# Editing a nanobody against a bacterial type 11 methyltransferase

A leucine on a surface loop is the landmark of this site on the target, a bacterial type 11 methyltransferase. Two aspartates follow it in the loop, and nearby strands offer both nonpolar and charged side chains. All structures and binding outcomes here come from computer prediction, not measurement.

Target sequence: MRGRIREEKSMSIRSFMMAKFYDASMRAMEEAGLASWRSELLSCTHGNVLEIGSGTGANLQYYPDSLESLVVTEPDPHMLTILRENIANHSGNIRAERFNANDLQFLDDSFDTVVSTLVLCSVDSPEDTLNEIRRVLKPGGQLVFIEHVIAKETPKLIKWQKFFQPFWIYMCGNCHLTRDTEILISNAGFCFSKIDKLRSSGGPPIVSPTIKGIAINTTDQTCESGT

Starting nanobody: QVQLQESGGGLVQPGSSLRLSCAASGFDFDEFNMHWVRQAPGKGPEWVSSISGDGSDINYATSVKGRFSISRDNPSKTLYLQMNSLRPEDSAVYYCARDLFGTGEKPQYGRLYRGQGTQVTVSS

Numbering is sequential along each chain. Initially, the binder surrounds target Leu107 with framework residues Val37, Pro45, Tyr95 and Arg114, plus Tyr109 and Leu112 from its third binding loop, CDR3. Binder Arg98, Leu100 and Phe101 meet the target's strands. Each variant is made from, and compared with, the best design so far, called the parent sequence.

## 1. F101Q/Y109L/L112D

Is binding to the target diminished in the F101Q/Y109L/L112D variant?

Yes, predicted binding is greatly diminished, and the edits are dropped. In the parent's CDR3, Phe101 lies against target Ser69, Val71, Asn93, Ile94 and Arg95, while Tyr109 and Leu112 cover target Leu107. The variant cannot be placed reliably. Lost nonpolar packing is a likely cause, though no single edit can be blamed.

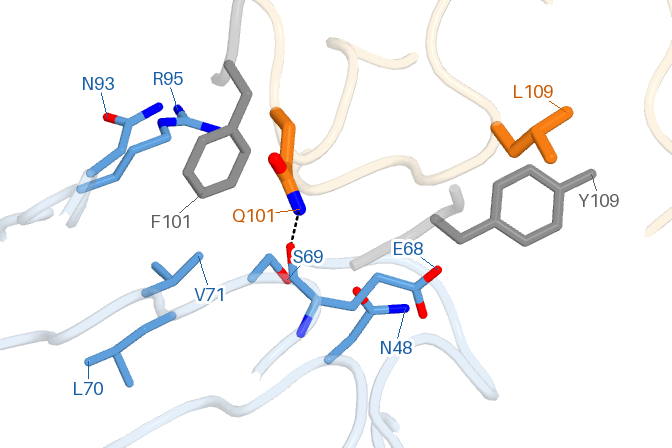
F101Q and Y109L near target Ser69, Val71, Asn93 and Arg95, with old side chains gray, new ones orange and target residues blue. Dashes in these pictures mark polar contacts in a single prediction; the text follows the consensus of the predictions, so the two can differ.

## 2. Q108P

Does Q108P weaken or strengthen the binder's association with the target?

It strengthens the modelled association and joins the parent sequence. In CDR3, Gln108 hydrogen-bonds to target Asn48, whereas proline only grazes target Asn48 and Glu68. Binder Tyr109 also loses its backbone hydrogen bond to target Ser110. These contacts do not explain the gain; proline may stiffen the loop in a useful shape.

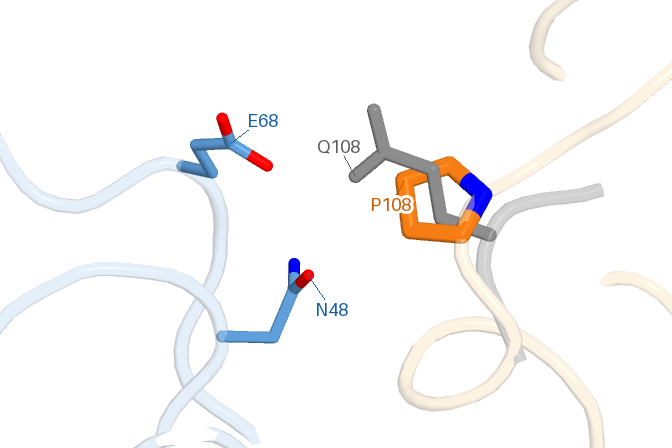
Q108P beside target Asn48 and Glu68.

## 3. L100I/F101N/R111L

Which better describes L100I/F101N/R111L: a stronger binder than the parent sequence, or a weaker one?

A much weaker one, by prediction, so it is set aside. In the parent's CDR3, Leu100 and Phe101 rest on the target's strands, and Arg111 hydrogen-bonds to the backbone of target Glu68. No convincing complex emerges for the variant. Small, polar asparagine may be a poor substitute for the phenyl ring, but its effect is not isolated.

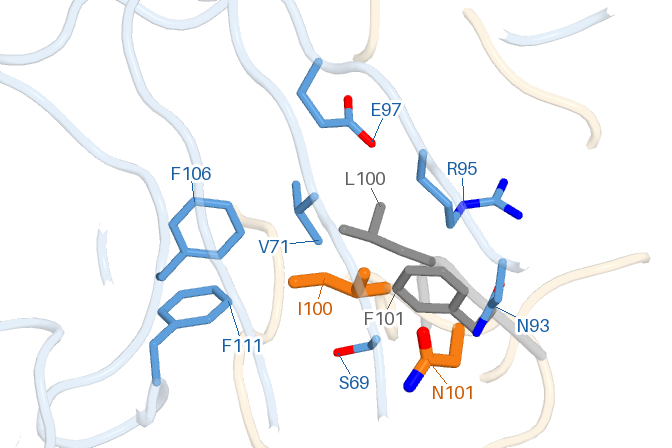
F101N and L100I near target Ser69, Val71, Asn93, Arg95 and Glu97.

## 4. Y109R

With Y109R, would the binder hold the target more firmly?

No, it is expected to hold less firmly, so tyrosine stays. Arginine preserves this CDR3 position's packing against target Leu107 and Ser110, adding a salt bridge to target Asp109 and a hydrogen bond to the backbone of target Asp108. However, binder Gln39 loses its packing against that same Asp108. The new polar contacts may not repay the cost of shedding water.

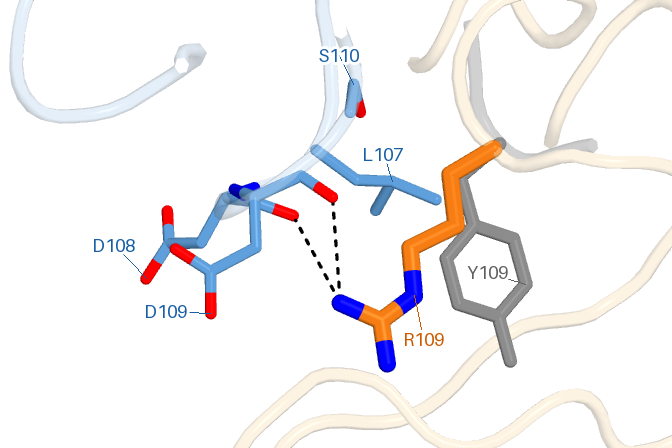
Y109R beside target Leu107, Asp108, Asp109 and Ser110.

## 5. G110L

Is G110L harmful or helpful?

Very harmful, the prediction suggests, and glycine is retained. Gly110 in CDR3 shares a backbone-to-backbone hydrogen bond with target Ser110, while the variant has no dependable bound position. Where two backbones approach so closely, there is probably too little room for leucine.

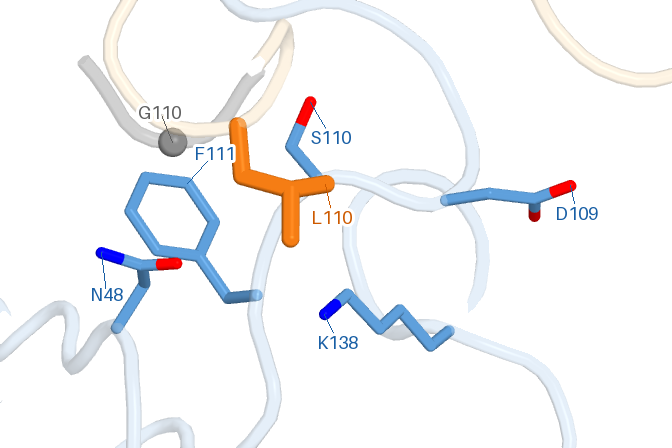
G110L laid onto the parent's pose, near target Asn48, Ser110 and Phe111.

## 6. F101Y

Would the F101Y variant outcompete the parent sequence for the target?

No, it is predicted to lose heavily and is discarded. Phe101 in CDR3 sits against target Val71 and the surrounding strand residues. Tyrosine adds only a hydroxyl, yet the whole placement becomes uncertain, suggesting a snug patch with no use for a polar tip.

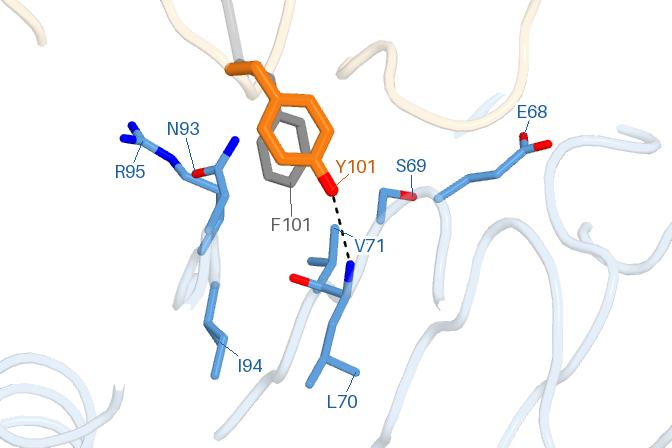
F101Y among target Ser69, Val71, Asn93, Ile94 and Arg95.

## 7. L112I

Does L112I diminish binding to the target?

Yes, computed binding falls sharply, so leucine remains. Leu112 in CDR3 presses against target Leu107, but the isoleucine variant yields no trustworthy complex. Both side chains are nonpolar and equal in size, so shape probably matters: isoleucine branches closer to the backbone.

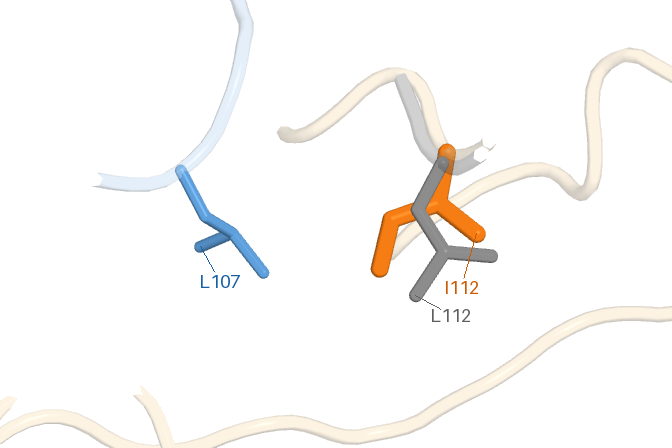
L112I beside target Leu107.

## 8. R111A

Does the R111A variant weaken or strengthen the association?

It strengthens the predicted association and becomes the parent sequence. Arg111 in CDR3 hydrogen-bonds to the backbone of target Glu68, whereas alanine makes no lasting contact. Elsewhere, binder Tyr113 trades target Phe99 for Phe106, and binder Gln116 gains a hydrogen bond to target Asp103. Removing the long, charged side chain may let the interface settle better.

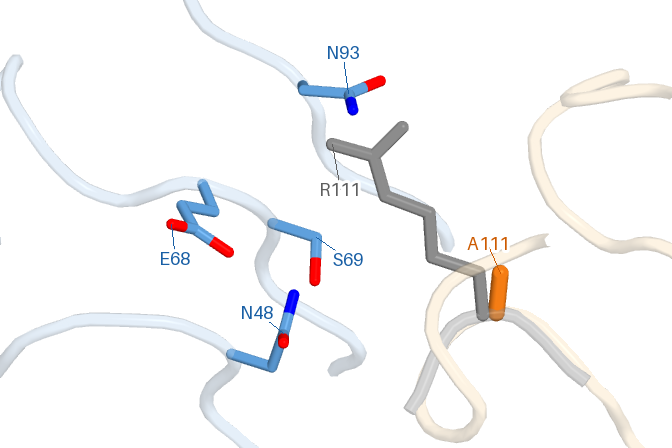
R111A near target Asn48, Glu68, Ser69 and Asn93.

## 9. K106E

Is K106E better described as a stronger binder than the parent sequence, or a weaker one?

Neither; it is modelled to bind about equally and is not kept. Binder Gln1 gains a hydrogen bond to target Arg98, but neither lysine nor glutamate at this CDR3 position steadily touches the target. That may be why reversing the charge matters little.

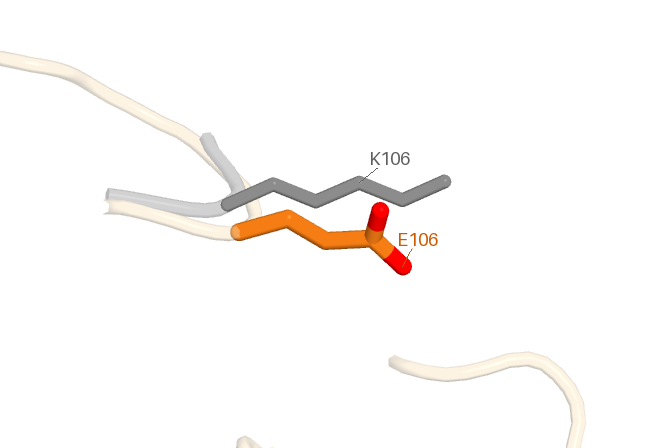
K106E, with no target residue close enough to draw.

## 10. F32H/G102N/A111T

Would a binder carrying F32H/G102N/A111T hold on more firmly?

Yes, more firmly according to the prediction, and all three edits carry forward. Binder positions 32, in CDR1, and 102, in CDR3, lack steady target contacts before and after. Thr111 in CDR3 just brushes target Asn48 and Ser69, while binder Pro45 loses its packing against target Leu107. The contacts leave the gain unexplained, and no edit earns individual credit.

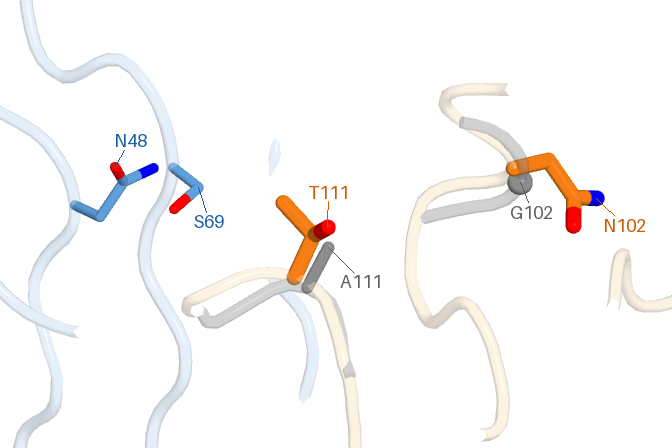
A111T and G102N, shown with target Asn48 and Ser69.

## 11. Y113K

Does Y113K harm or help?

Neither, going by predicted binding, so the parent sequence stands. Tyr113 in CDR3 leans on target Glu97, Gln105 and Phe106. Lysine keeps the Gln105 contact and forms a salt bridge with Glu97, but gives up Phe106. Binder Arg114 also loses a backbone hydrogen bond to target Gln105. The new charge pair may roughly offset these losses.

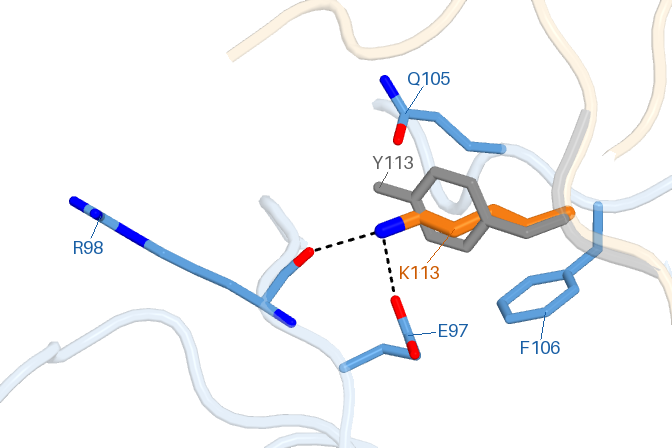
Y113K beside target Glu97, Arg98, Gln105 and Phe106.

## 12. L100F/Y109F/L112K

Would L100F/Y109F/L112K outcompete the parent sequence?

No, it is expected to lose by a wide margin and goes no further. In the parent's CDR3, Leu100 contacts target Val71, Arg95 and Glu97, while Tyr109 and Leu112 flank target Leu107. How the variant would sit is unresolved. A charge beside that target leucine, or extra bulk against the strands, could be responsible.

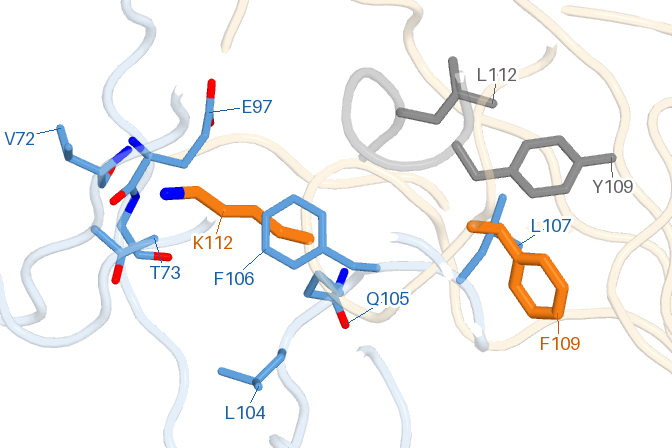
L112K and Y109F laid onto the parent's pose, near target Glu97, Gln105, Phe106 and Leu107.

## 13. L100W

Is binding diminished in the L100W variant?

Yes, severely in the model, and the edit is rejected. Leu100 in CDR3 fits against target Val71, Arg95 and Glu97, with a backbone hydrogen bond to Arg95. Tryptophan retains only the Arg95 packing. Binder Phe101 loses target Val71, binder Arg114 loses a hydrogen bond to target Gln105, and binder Arg98 nears the similarly charged target Arg95. The large ring seems to push the interface out of alignment.

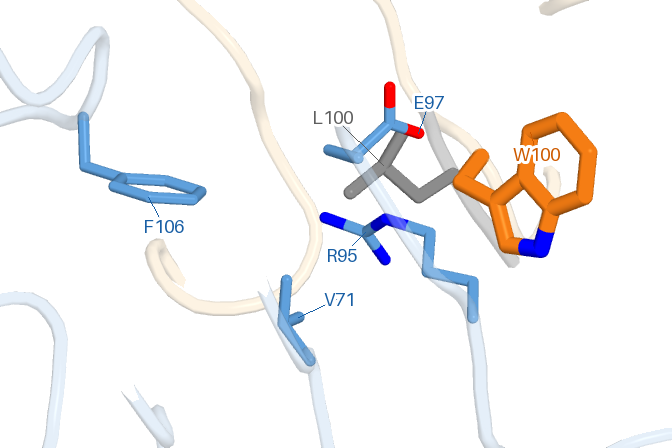
L100W near target Val71, Arg95, Glu97 and Phe106.

## 14. G110F

Does G110F weaken or strengthen the association with the target?

It greatly weakens the computed association, so glycine stays. The parent's CDR3 backbone bonds here to that of target Ser110, but with phenylalanine no credible binding arrangement appears. As with leucine, crowding is the likely reason.

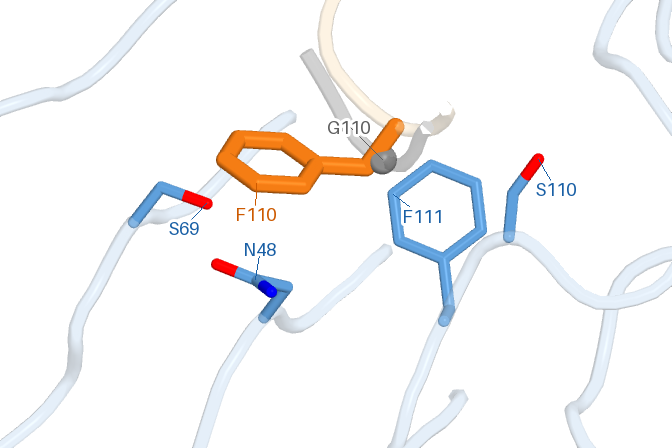
G110F near target Asn48, Ser69, Ser110 and Phe111.

## 15. R98K/L100I/Y113F

Which is R98K/L100I/Y113F: a stronger binder than the parent sequence, or a weaker one?

Neither; predicted binding is comparable, and these CDR3 edits are not adopted. Binder Lys98 preserves the salt bridge to target Glu97. Binder Ile100 still meets target Arg95 and Glu97 but loses Val71 and the backbone hydrogen bond. Binder Phe113 keeps target Glu97 and Gln105 but loses Phe106, while binder Pro45 regains target Leu107. Together, these conservative changes appear to preserve enough of the original chemistry.

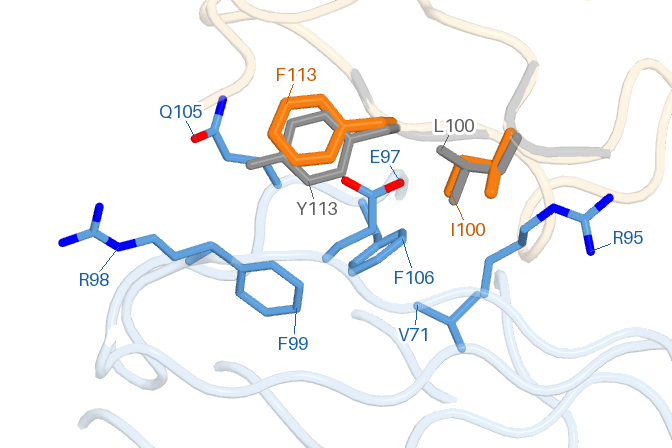
L100I and Y113F near target Val71, Arg95, Glu97, Gln105 and Phe106.

## 16. Y109L

Given Y109L, would the binder grip the target more firmly?

No, its modelled grip is about as firm as before, and the parent sequence is unchanged. Leucine rests against target Leu107 and Ser110, as tyrosine does. This CDR3 position seems to need nonpolar surface more than a ring or hydroxyl.

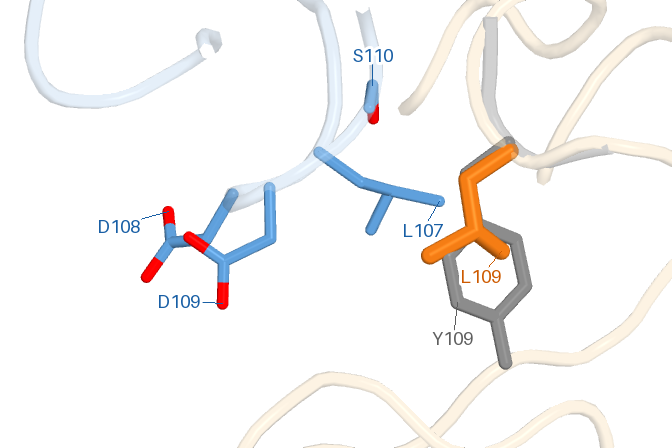
Y109L beside target Leu107, Asp108, Asp109 and Ser110.

## 17. Y109L/G110A/T111S

Is Y109L/G110A/T111S harmful or helpful?

Apparently neither in the prediction, and these CDR3 edits are left behind. Binder Ala110 loses the backbone bond to target Ser110 but packs against target Asn48 and Phe111. Binder Leu109 keeps only target Ser110, binder Ser111 has no steady contact, and binder Pro45 regains target Leu107. In this combination, a methyl group seems to fit where larger side chains do not.

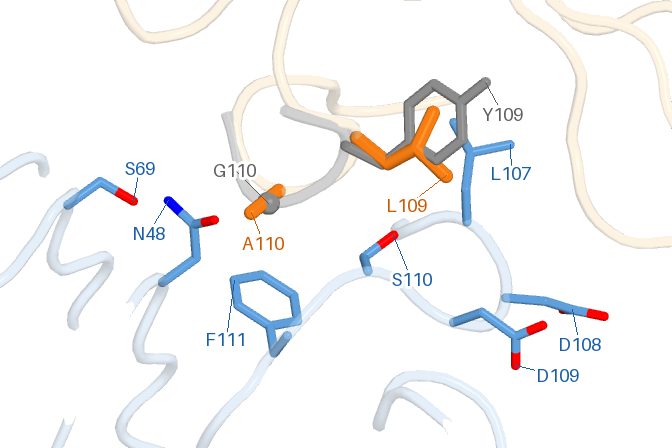
G110A and Y109L near target Asn48, Leu107, Ser110 and Phe111.

## Which design comes out best?

The design carrying F32H/G102N/Q108P/R111T does. It is predicted to bind far better than the starting nanobody, with a confidently modelled interface.

Final sequence: QVQLQESGGGLVQPGSSLRLSCAASGFDFDEHNMHWVRQAPGKGPEWVSSISGDGSDINYATSVKGRFSISRDNPSKTLYLQMNSLRPEDSAVYYCARDLFNTGEKPPYGTLYRGQGTQVTVSS

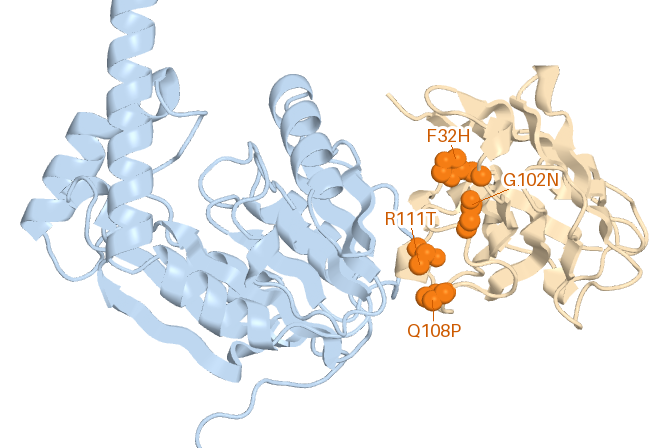
The final complex, with the target pale blue, the binder pale orange and side chains that differ from the start as orange spheres.

## What does this target want from a binder?

The predictions favor a nonpolar cradle for target Leu107, built from binder Val37, Tyr95, Leu112 and tyrosine or leucine at 109. Against the target's strands, they favor binder Phe101, a leucine-sized residue at 100 and a positive charge at 98 facing target Glu97. Binder position 110 should stay very small, while 113 is more permissive. Framework Gln39, Arg114 and Gln116, never edited, supply polar contacts to the target's loop.

The predicted gains come from positions with little direct contact: binder Pro108, a short side chain at 111, and His32 and Asn102 as a group with Thr111. The changes to avoid in the binder are bulky side chains at 100 or 110, polar groups at 101, arginine at 109 and replacement of Leu112, even by isoleucine.